# Mutating a minibinder against flagellar FliJ

The target is the flagellar protein FliJ.

Target sequence: MQKSPISTLIELAEKNSDEAAKRLGKTIHAHEETEKQLQLLLQYRDDYQQRFQDGAAKGLSAAQYGNFISFICKLDGAVDGQKQVVRDAEYKITMARTVWQESEKKRLSYNTLHGRTQTALQKKEAKRDQKNTDEHAARSFFYKR

Starting binder: DVEELLRRLADGDPRLAENARAFYEYFPRPIDPERAVPLILRAQGAGITPEEFAEAARFLREQ

A model of the two together, with the target as the first chain:
Amino acid sequence: MQKSPISTLIELAEKNSDEAAKRLGKTIHAHEETEKQLQLLLQYRDDYQQRFQDGAAKGLSAAQYGNFISFICKLDGAVDGQKQVVRDAEYKITMARTVWQESEKKRLSYNTLHGRTQTALQKKEAKRDQKNTDEHAARSFFYKR
Amino acid sequence: DVEELLRRLADGDPRLAENARAFYEYFPRPIDPERAVPLILRAQGAGITPEEFAEAARFLREQ
């Protein structure tokens, strides 16, 4: 049995919306993970820097100071790289959200059309039913005895 | 588990496993292995060697 055209469009729109929502959810989760990774890098860097400052108050060799500068510069580079990963993940959320919003607009428009069609059919059925009920009541009244 | 993570890393990249061990020797709390690997790779990509991680960890233990 063939489905109506509007029923087929609704099913396709719902499938597309579900797929878009799942992709959006994946981008949100990926972004959360990149943020957690950035926070861990910052914690590692901040802890190292603080302990180095505490050690420096007791006196450090020129070699130790040079090693610190080299390491913290590289660690800052790692932090900057991770910040870019976070920004890329944010952009992916924005793109996935746009796709989902467009799929939702289509789904809602088809459901609105379907609702108008069903309401029109219900109004026609109610008019027929009321007419039939009025005719039945008239017959019943006529045959009262 | 850290030891299981290190075993898996050693099978694929022994240098990465060395970095991971030095990283975990320093880091004050256990972290989820799935989160630790990307951090170690990021640091490795920034040019931090296993030897530099080990030196940083040694310095911190001595403070």
């Amino acid at each position: 049995m063939q489905k109506s055209p509007i029923s087929t469009l609704i099913e396709l729109a719902e499938k597309n919306s579900d797929e878009a929502a799942k992709r959006l959810g994946k981008t949100i989760h990926a972004h959360e993970e990149t943020e957690k990774q950035l926070q861990l890098l910052l914690q590692y860097r901040d802890d190292y820097q603080q302990r180095f400052q505490d050690g420096a108050a007791k006196g450090l060799s020129a070699a130790q100071y040079g090693n610190f500068i080299s390491f913290i510069c590289k660690l800052d580079g790692a932090v900057d790289g991770q910040k870019q990963v976070v920004r890329d993940a944010e952009y992916k959320i924005t793109m996935a959200r746009t796709v989902w919003q467009e799929s939702e607009k289509k789904r809602l428009s088809y459901n609105t059309l379907h609702g108008r069609t069903q309401t029109a059919l219900q109004k026609k059925e109610a008019k027929r039913d009321q007419k039939n009920t009025d005719e039945h009541a008239a017959r019943s009244f006529f045959y009262k005895r | 588990d850290v030891e299981e993570l290190l075993r898996r890393l050693a099978d694929g990249d022994p240098r990465l496993a060395e970095n991971a061990r030095a990283f975990y020797e320093y880091f004050p709390r256990p972290i989820d292995p799935e989160r630790a690997v990307p951090l170690i790779l990021r640091a490795q990509g920034a040019g931090i060697t296993p030897e530099e991680f080990a030196e940083a960890a040694r310095f911190l233990r001595e403070q």

All structures and binding effects here are computed, not measured.

## Mutant 1

Binder Tyr26 touches target Tyr44 and hydrogen-bonds to the backbone of target Tyr48, while Ala56 meets target Tyr48 and Phe71. Quick check on Y26F+A56L: gain, loss, or wash?

Prediction: Loss, with no reliable placement on the target. The missing hydroxyl or the bulkier leucine could be responsible.

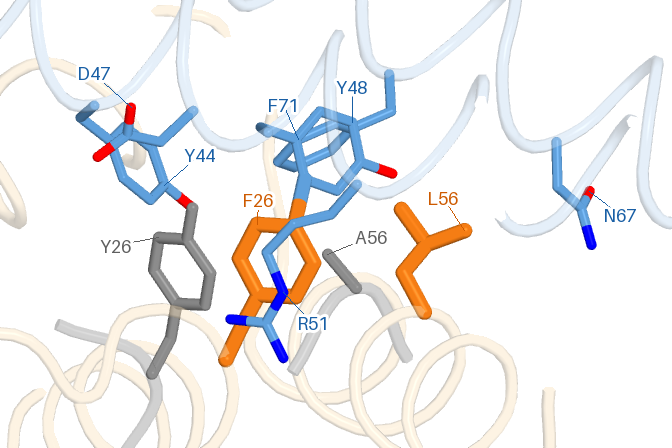
Y26F+A56L near Tyr44, Tyr48 and Phe71, with old side chains gray, new ones orange and target residues blue. Only one of the repeated predictions is pictured each time, with dashes for its possible hydrogen bonds; only those that persist from model to model count as bonds in the text.

## Mutant 2

Arg42 lies against target Ala78 and Gly81, Ala43 grazes target Ala78, and binder Leu60 touches target Tyr48 and Arg51. Is R42S+A43M+L60Q worth making?

Prediction: Probably, yes. Binding should improve, and all three mutations carry forward. Met43 reaches target Leu41, Tyr44 and Leu75, Gln60 hydrogen-bonds to target Arg51, and Ser42 makes only light contact. Methionine plausibly fills a hydrophobic patch, though its share is not isolated.

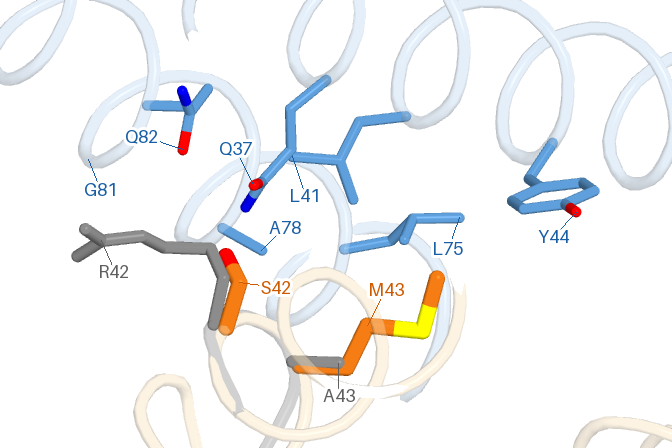
R42S+A43M near target Leu41, Tyr44, Leu75 and Ala78.

## Mutant 3

Pro38's backbone hydrogen-bonds to target Gln37, Ile48 nestles against target Phe71, Lys74 and Leu75, and Glu52 pairs with that lysine. Does P38V+I48M+E52D bind more tightly than the best design so far?

Prediction: No, more weakly, and its position is uncertain. Methionine may fit poorly, or the shorter aspartate may miss the lysine.

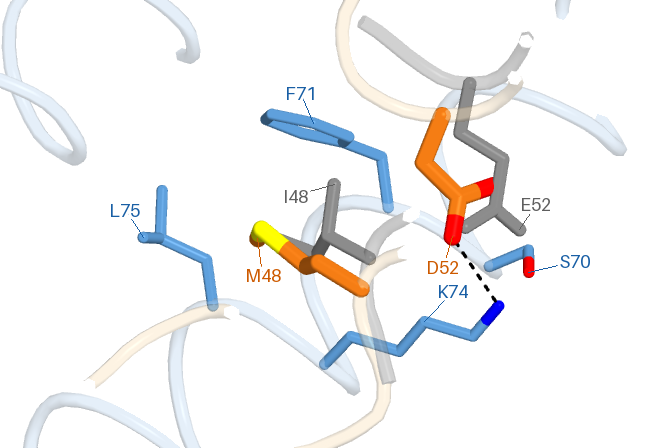
I48M+E52D near target Phe71, Lys74 and Leu75.

## Mutant 4

Pro38 has that backbone bond to target Gln37. What about P38A alone: gain, loss, or wash?

Prediction: Gain, and it is kept. The bond survives, and Gln60 adds one to target Tyr44, although Arg29 loses a salt bridge to target Asp47. Alanine may suit the binder's third helix better than proline.

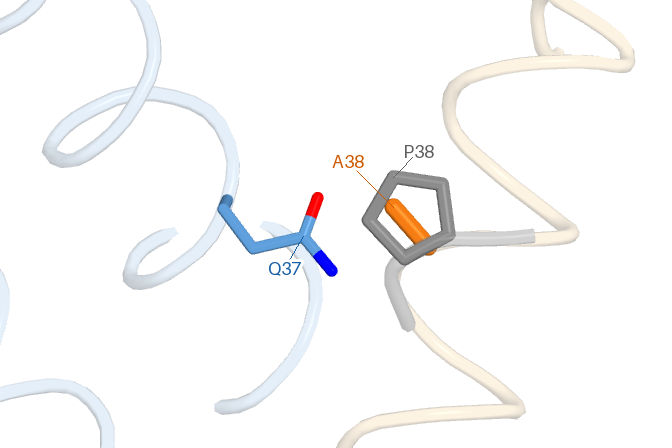
P38A beside target Gln37.

## Mutant 5

Arg35 forms a salt bridge with target Glu33, Leu39 touches target Gln37, Leu40 and Leu41, and Ala56 faces target Tyr48 and Phe71. Is R35N+L39Y+A56E worth trying?

Prediction: Probably not; binding should fall sharply, and no dependable complex emerges. A charge pressed against aromatic rings is one possible cause, crowding by tyrosine another.

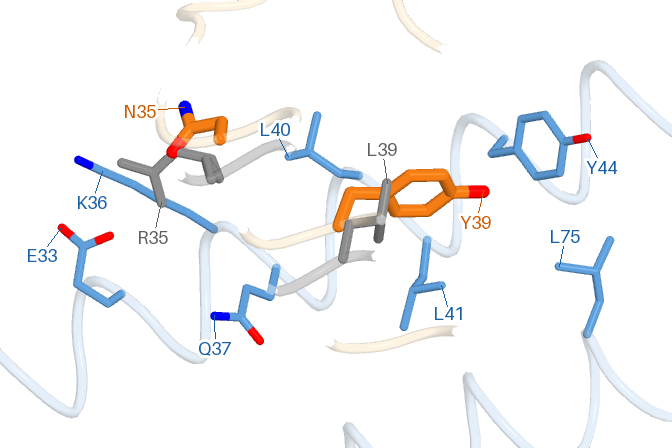
L39Y+R35N near target Glu33, Gln37, Leu40 and Leu41.

## Mutant 6

Tyr26 contacts target Tyr44, Asp47 and Arg51, Met43 meets target Tyr44 and Leu75, and Ile48 touches target Phe71, Lys74 and Leu75. Does Y26K+M43V+I48Y bind more tightly?

Prediction: No, far more weakly, without a clear docking position. Valine may be too short and tyrosine too large around target Leu75.

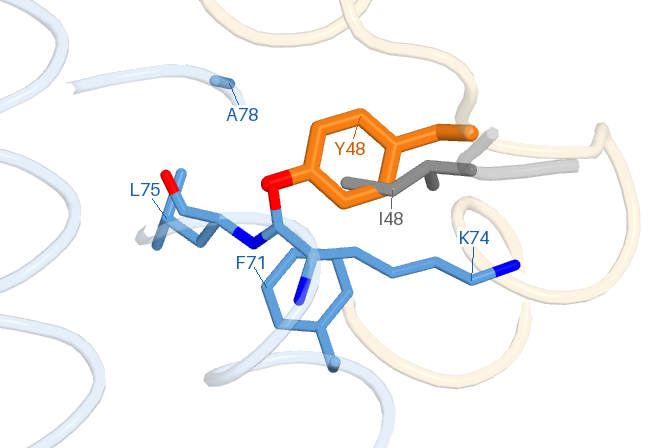
I48Y near target Phe71, Lys74 and Leu75.

## Mutant 7

Tyr26 hydrogen-bonds to target Asp47, and Phe59 rests against target Arg51, Phe52 and Leu60. Gain, loss, or wash for Y26N+F59P?

Prediction: Wash, so the best design so far stands. Neither new residue holds a lasting contact, while Arg29 gains a hydrogen bond to target Gln43. Both rings appear dispensable.

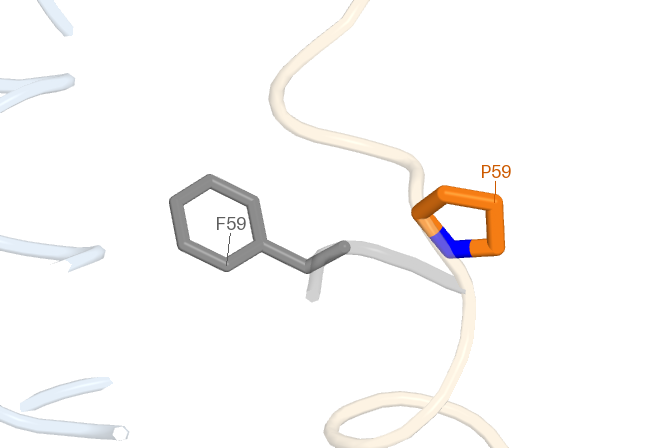
F59P, with the old binder laid onto the new pose and no target residue close enough to draw.

## Mutant 8

Phe23 and Phe27 both lean on target Tyr44. Would F23L+F27Y be worth it?

Prediction: Probably, yes. A binding gain is expected, and both mutations stay. Each new residue still touches target Tyr44, so the contacts leave the improvement unexplained.

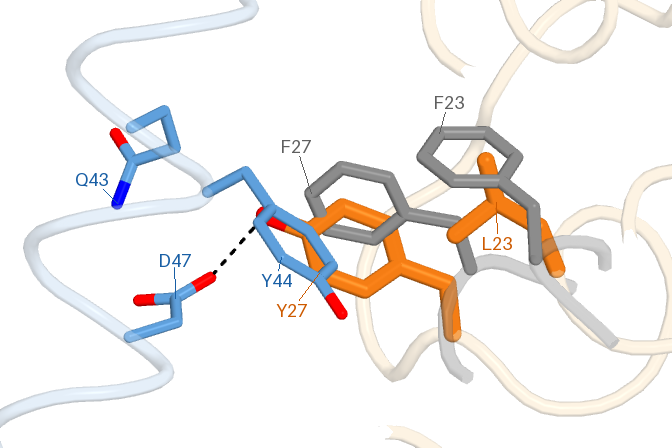
F27Y+F23L near target Gln43, Tyr44 and Asp47.

## Mutant 9

Phe53 touches target Tyr44 and Phe71, Ala56 meets target Tyr48 and Phe71, and Gln60 hydrogen-bonds to target Tyr44 beside Arg51. Does F53I+A56L+Q60R beat the best design so far?

Prediction: No; binding is much weaker and the placement doubtful. Leucine may crowd the rings, and arginine may repel target Arg51.

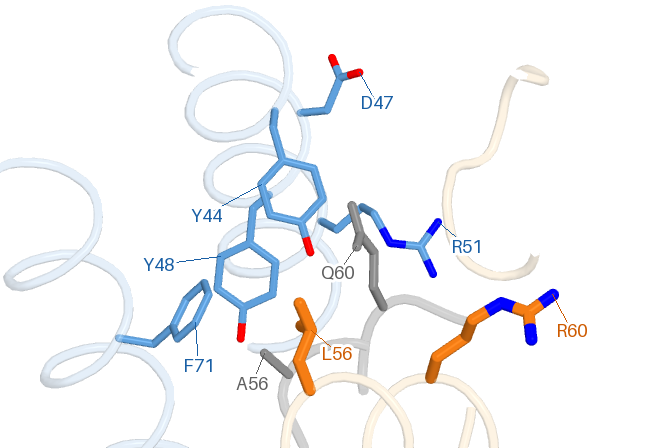
A56L+Q60R near target Tyr48, Arg51 and Phe71.

## Mutant 10

Ser42 brushes target Gln37, Leu41 and Ala78, while Phe59 touches target Arg51, Phe52 and Leu60. Quick check on S42F+F59L: gain, loss, or wash?

Prediction: A large loss, with no settled binding mode. Since mutant 7 tolerates losing Phe59, the rigid ring at 42 seems the likelier cause.

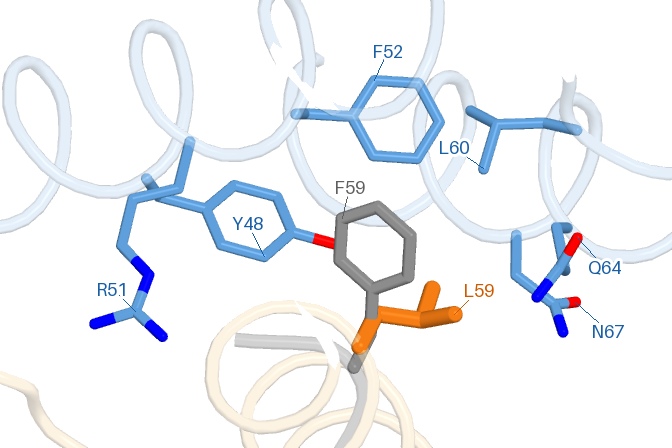
F59L near target Arg51, Phe52 and Leu60.

## Mutant 11

Ala56 sits against target Tyr48 and Phe71. Is A56L worthwhile by itself?

Prediction: Probably not; binding should drop steeply, and the binder finds no convincing position. There seems to be room for little more than a methyl group, which could also explain mutants 1, 5 and 9.

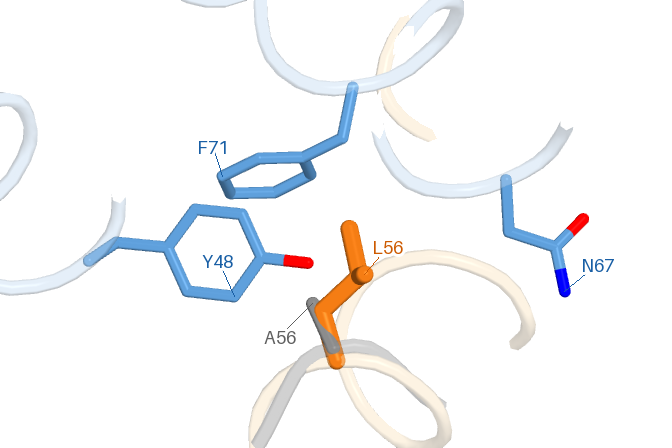
A56L near target Tyr48 and Phe71.

## Mutant 12

Arg35 pairs with target Glu33 beside Lys36, and Leu39 touches target Leu40 and Leu41. Does R35P+L39Q bind more tightly?

Prediction: No, far less tightly, and the complex is poorly defined. Proline may disturb the helix, or polar glutamine may suit the leucines badly.

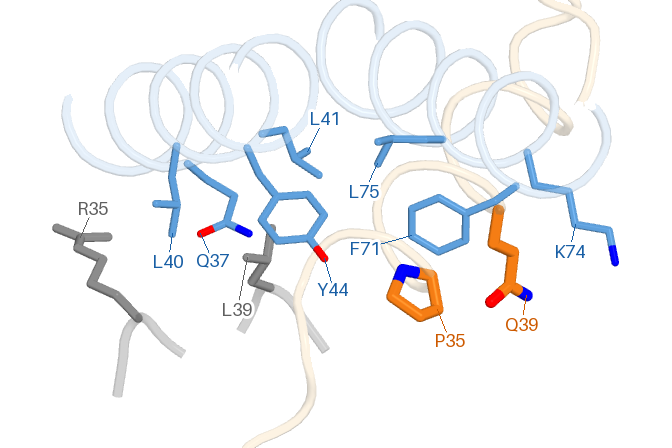
R35P+L39Q laid onto the earlier design's pose, near target Gln37, Leu40 and Leu41.

## Mutant 13

Ile48 fits against target Phe71, Lys74 and Leu75. Is I48W a gain, a loss, or a wash?

Prediction: A large loss, leaving no trustworthy docking. Tryptophan is hydrophobic but probably the wrong size and shape for this site.

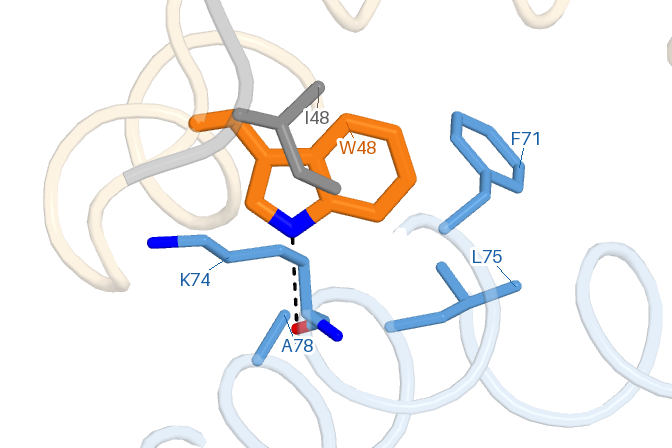
I48W near target Phe71, Lys74 and Leu75.

## Mutant 14

Arg29 has no lasting target contact, Leu39 touches target Leu40 and Leu41, and Ala56 meets target Tyr48 and Phe71. Is R29L+L39Q+A56E worth a try?

Prediction: Probably not; a steep fall in binding is expected, with the placement unresolved. Two polar side chains now face hydrophobic surfaces, and glutamate probably also crowds position 56.

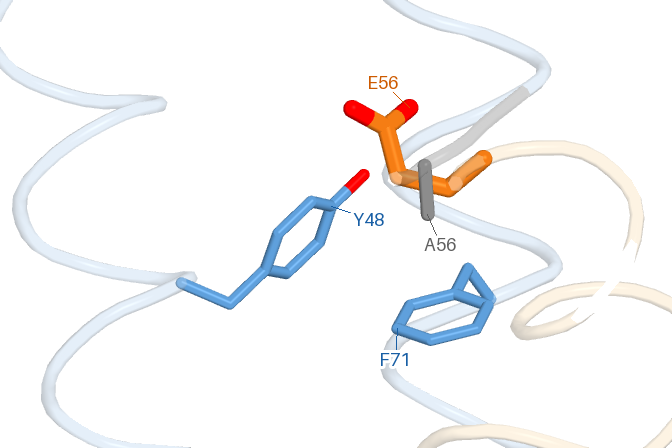
A56E laid onto the earlier design's pose, near target Tyr48 and Phe71.

## Mutant 15

Ala46 touches target Ala78, Ala56 meets target Tyr48 and Phe71, and Phe59 covers target Arg51, Phe52 and Leu60. Does A46L+A56W+F59Y bind more tightly?

Prediction: No; binding is far weaker, with no credible arrangement. If leucine overfills position 56, tryptophan probably does too, obscuring the other mutations' effects.

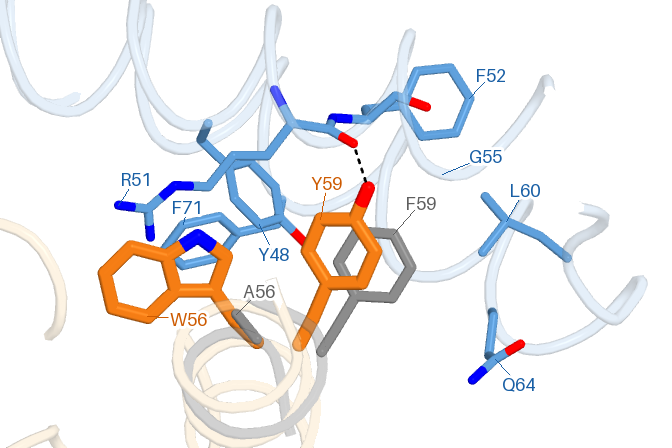
F59Y+A56W near target Tyr48, Phe52 and Phe71.

## Mutant 16

Ile48 contacts target Phe71, Lys74 and Leu75, and Glu52 forms a salt bridge with that lysine. Gain, loss, or wash for I48V+E52P?

Prediction: A heavy loss, and the docking is unreliable. Valine may underfill the site, while proline removes the charge and may distort the fourth helix.

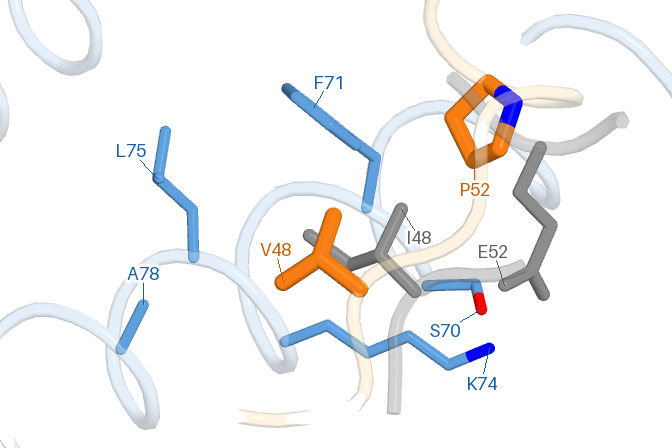
I48V+E52P near target Phe71, Lys74 and Leu75.

## Mutant 17

Leu23 touches target Tyr44. Is L23V worth it?

Prediction: Probably not; binding is expected to fall. Valine loses the contact, apparently lacking the reach of leucine or phenylalanine.

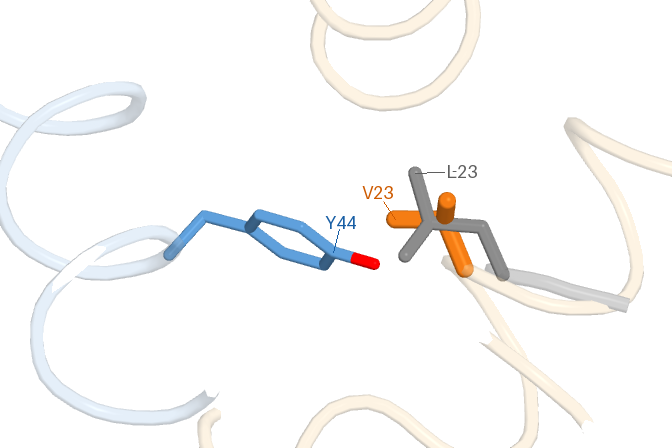
L23V near target Tyr44.

## Mutant 18

Neither binder Leu41 nor Ala54 consistently touches the target. Does L41R+A54R bind more tightly than the best design so far?

Prediction: Yes, more tightly, and both mutations are kept. Neither arginine makes steady contact either. Arg29 now touches target Asp47, while Phe53 loses target Tyr44 and Phe71. These shifts do not explain the gain.

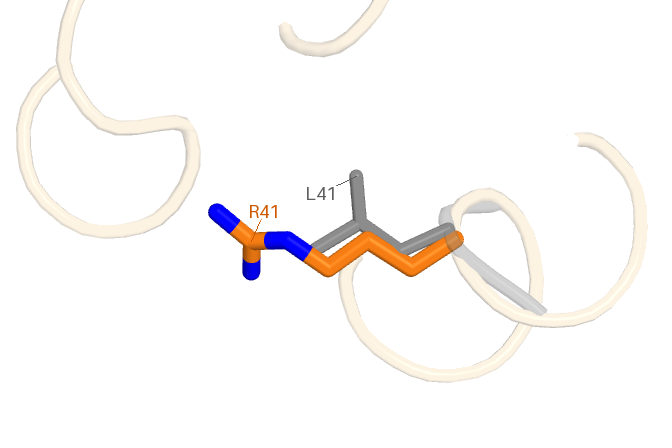
L41R, with no target residue close enough to draw.

## Mutant 19

Arg35 pairs with target Glu33 but sits near the like-charged Lys36, Leu39 touches target Leu40, Leu41 and Tyr44, and Ala57 has no regular contact. Quick check on R35L+L39A+A57I: gain, loss, or wash?

Prediction: Gain, and all three carry forward. Leu35 lies against target Lys36 and Gln37, Ala39 retains target Leu40, and Ile57 grazes target Tyr44. Tyr26 gains hydrogen bonds to target Asp47 and Arg51 as Tyr27 loses contacts. Relieved charge repulsion may help; neither the salt bridge nor a large residue at 39 appears essential.

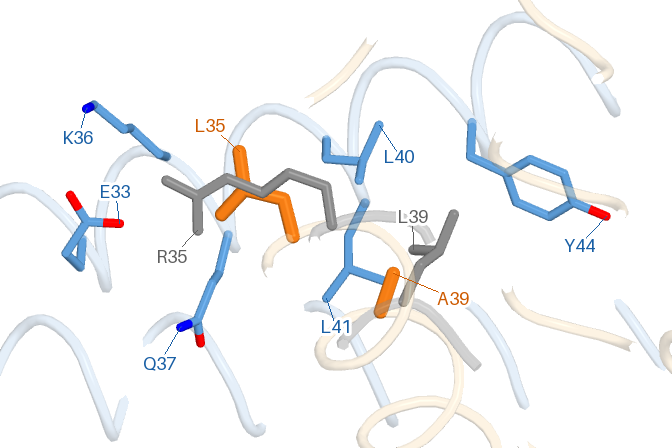
R35L+L39A near target Glu33, Lys36, Gln37 and Leu40.

## What does FliJ want from a binder?

Mutant 19 is the best overall, with a confidently modelled interface and far better predicted binding than the start.

Final binder: DVEELLRRLADGDPRLAENARALYEYYPRPIDPELAVAAIRSMQGAGITPEEFREAIRFQREQ

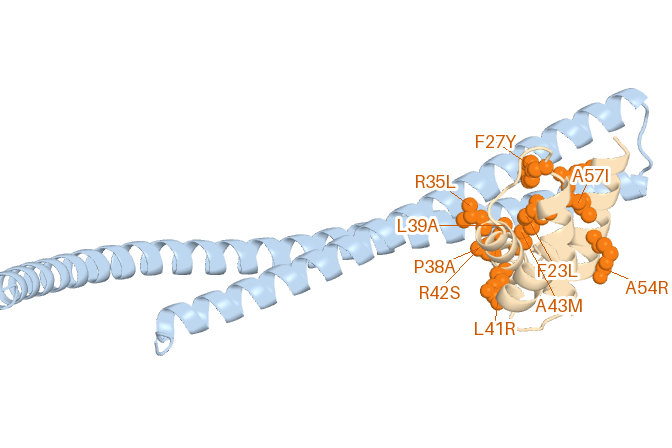
The final complex, with target pale blue, binder pale orange and side chains that differ from the start as orange spheres.

The predictions favor closely fitted hydrophobic side chains: Ala56 against target Tyr48 and Phe71, Ile48 against target Phe71, Lys74 and Leu75, and a residue with leucine's reach at 23 for target Tyr44. Met43, spanning target Leu41, Tyr44 and Leu75, fits this pattern, though it is never tested alone.

Around that core, the favored design pairs Glu52 with target Lys74 and hydrogen-bonds Gln60 to target Tyr44 and Asp47. Its third helix presents Leu35, Ala38, Ala39 and Ser42 to the target's stretch from Lys36 to Leu41. The rings at binder positions 26 and 59 seem less important.

The predictions argue most directly against enlarging Ala56, putting tryptophan at 48, or shortening Leu23 to valine. Other replacements at 48 and 52, polar residues at 39 and phenylalanine at 42 also look unfavorable, but appear only alongside other mutations.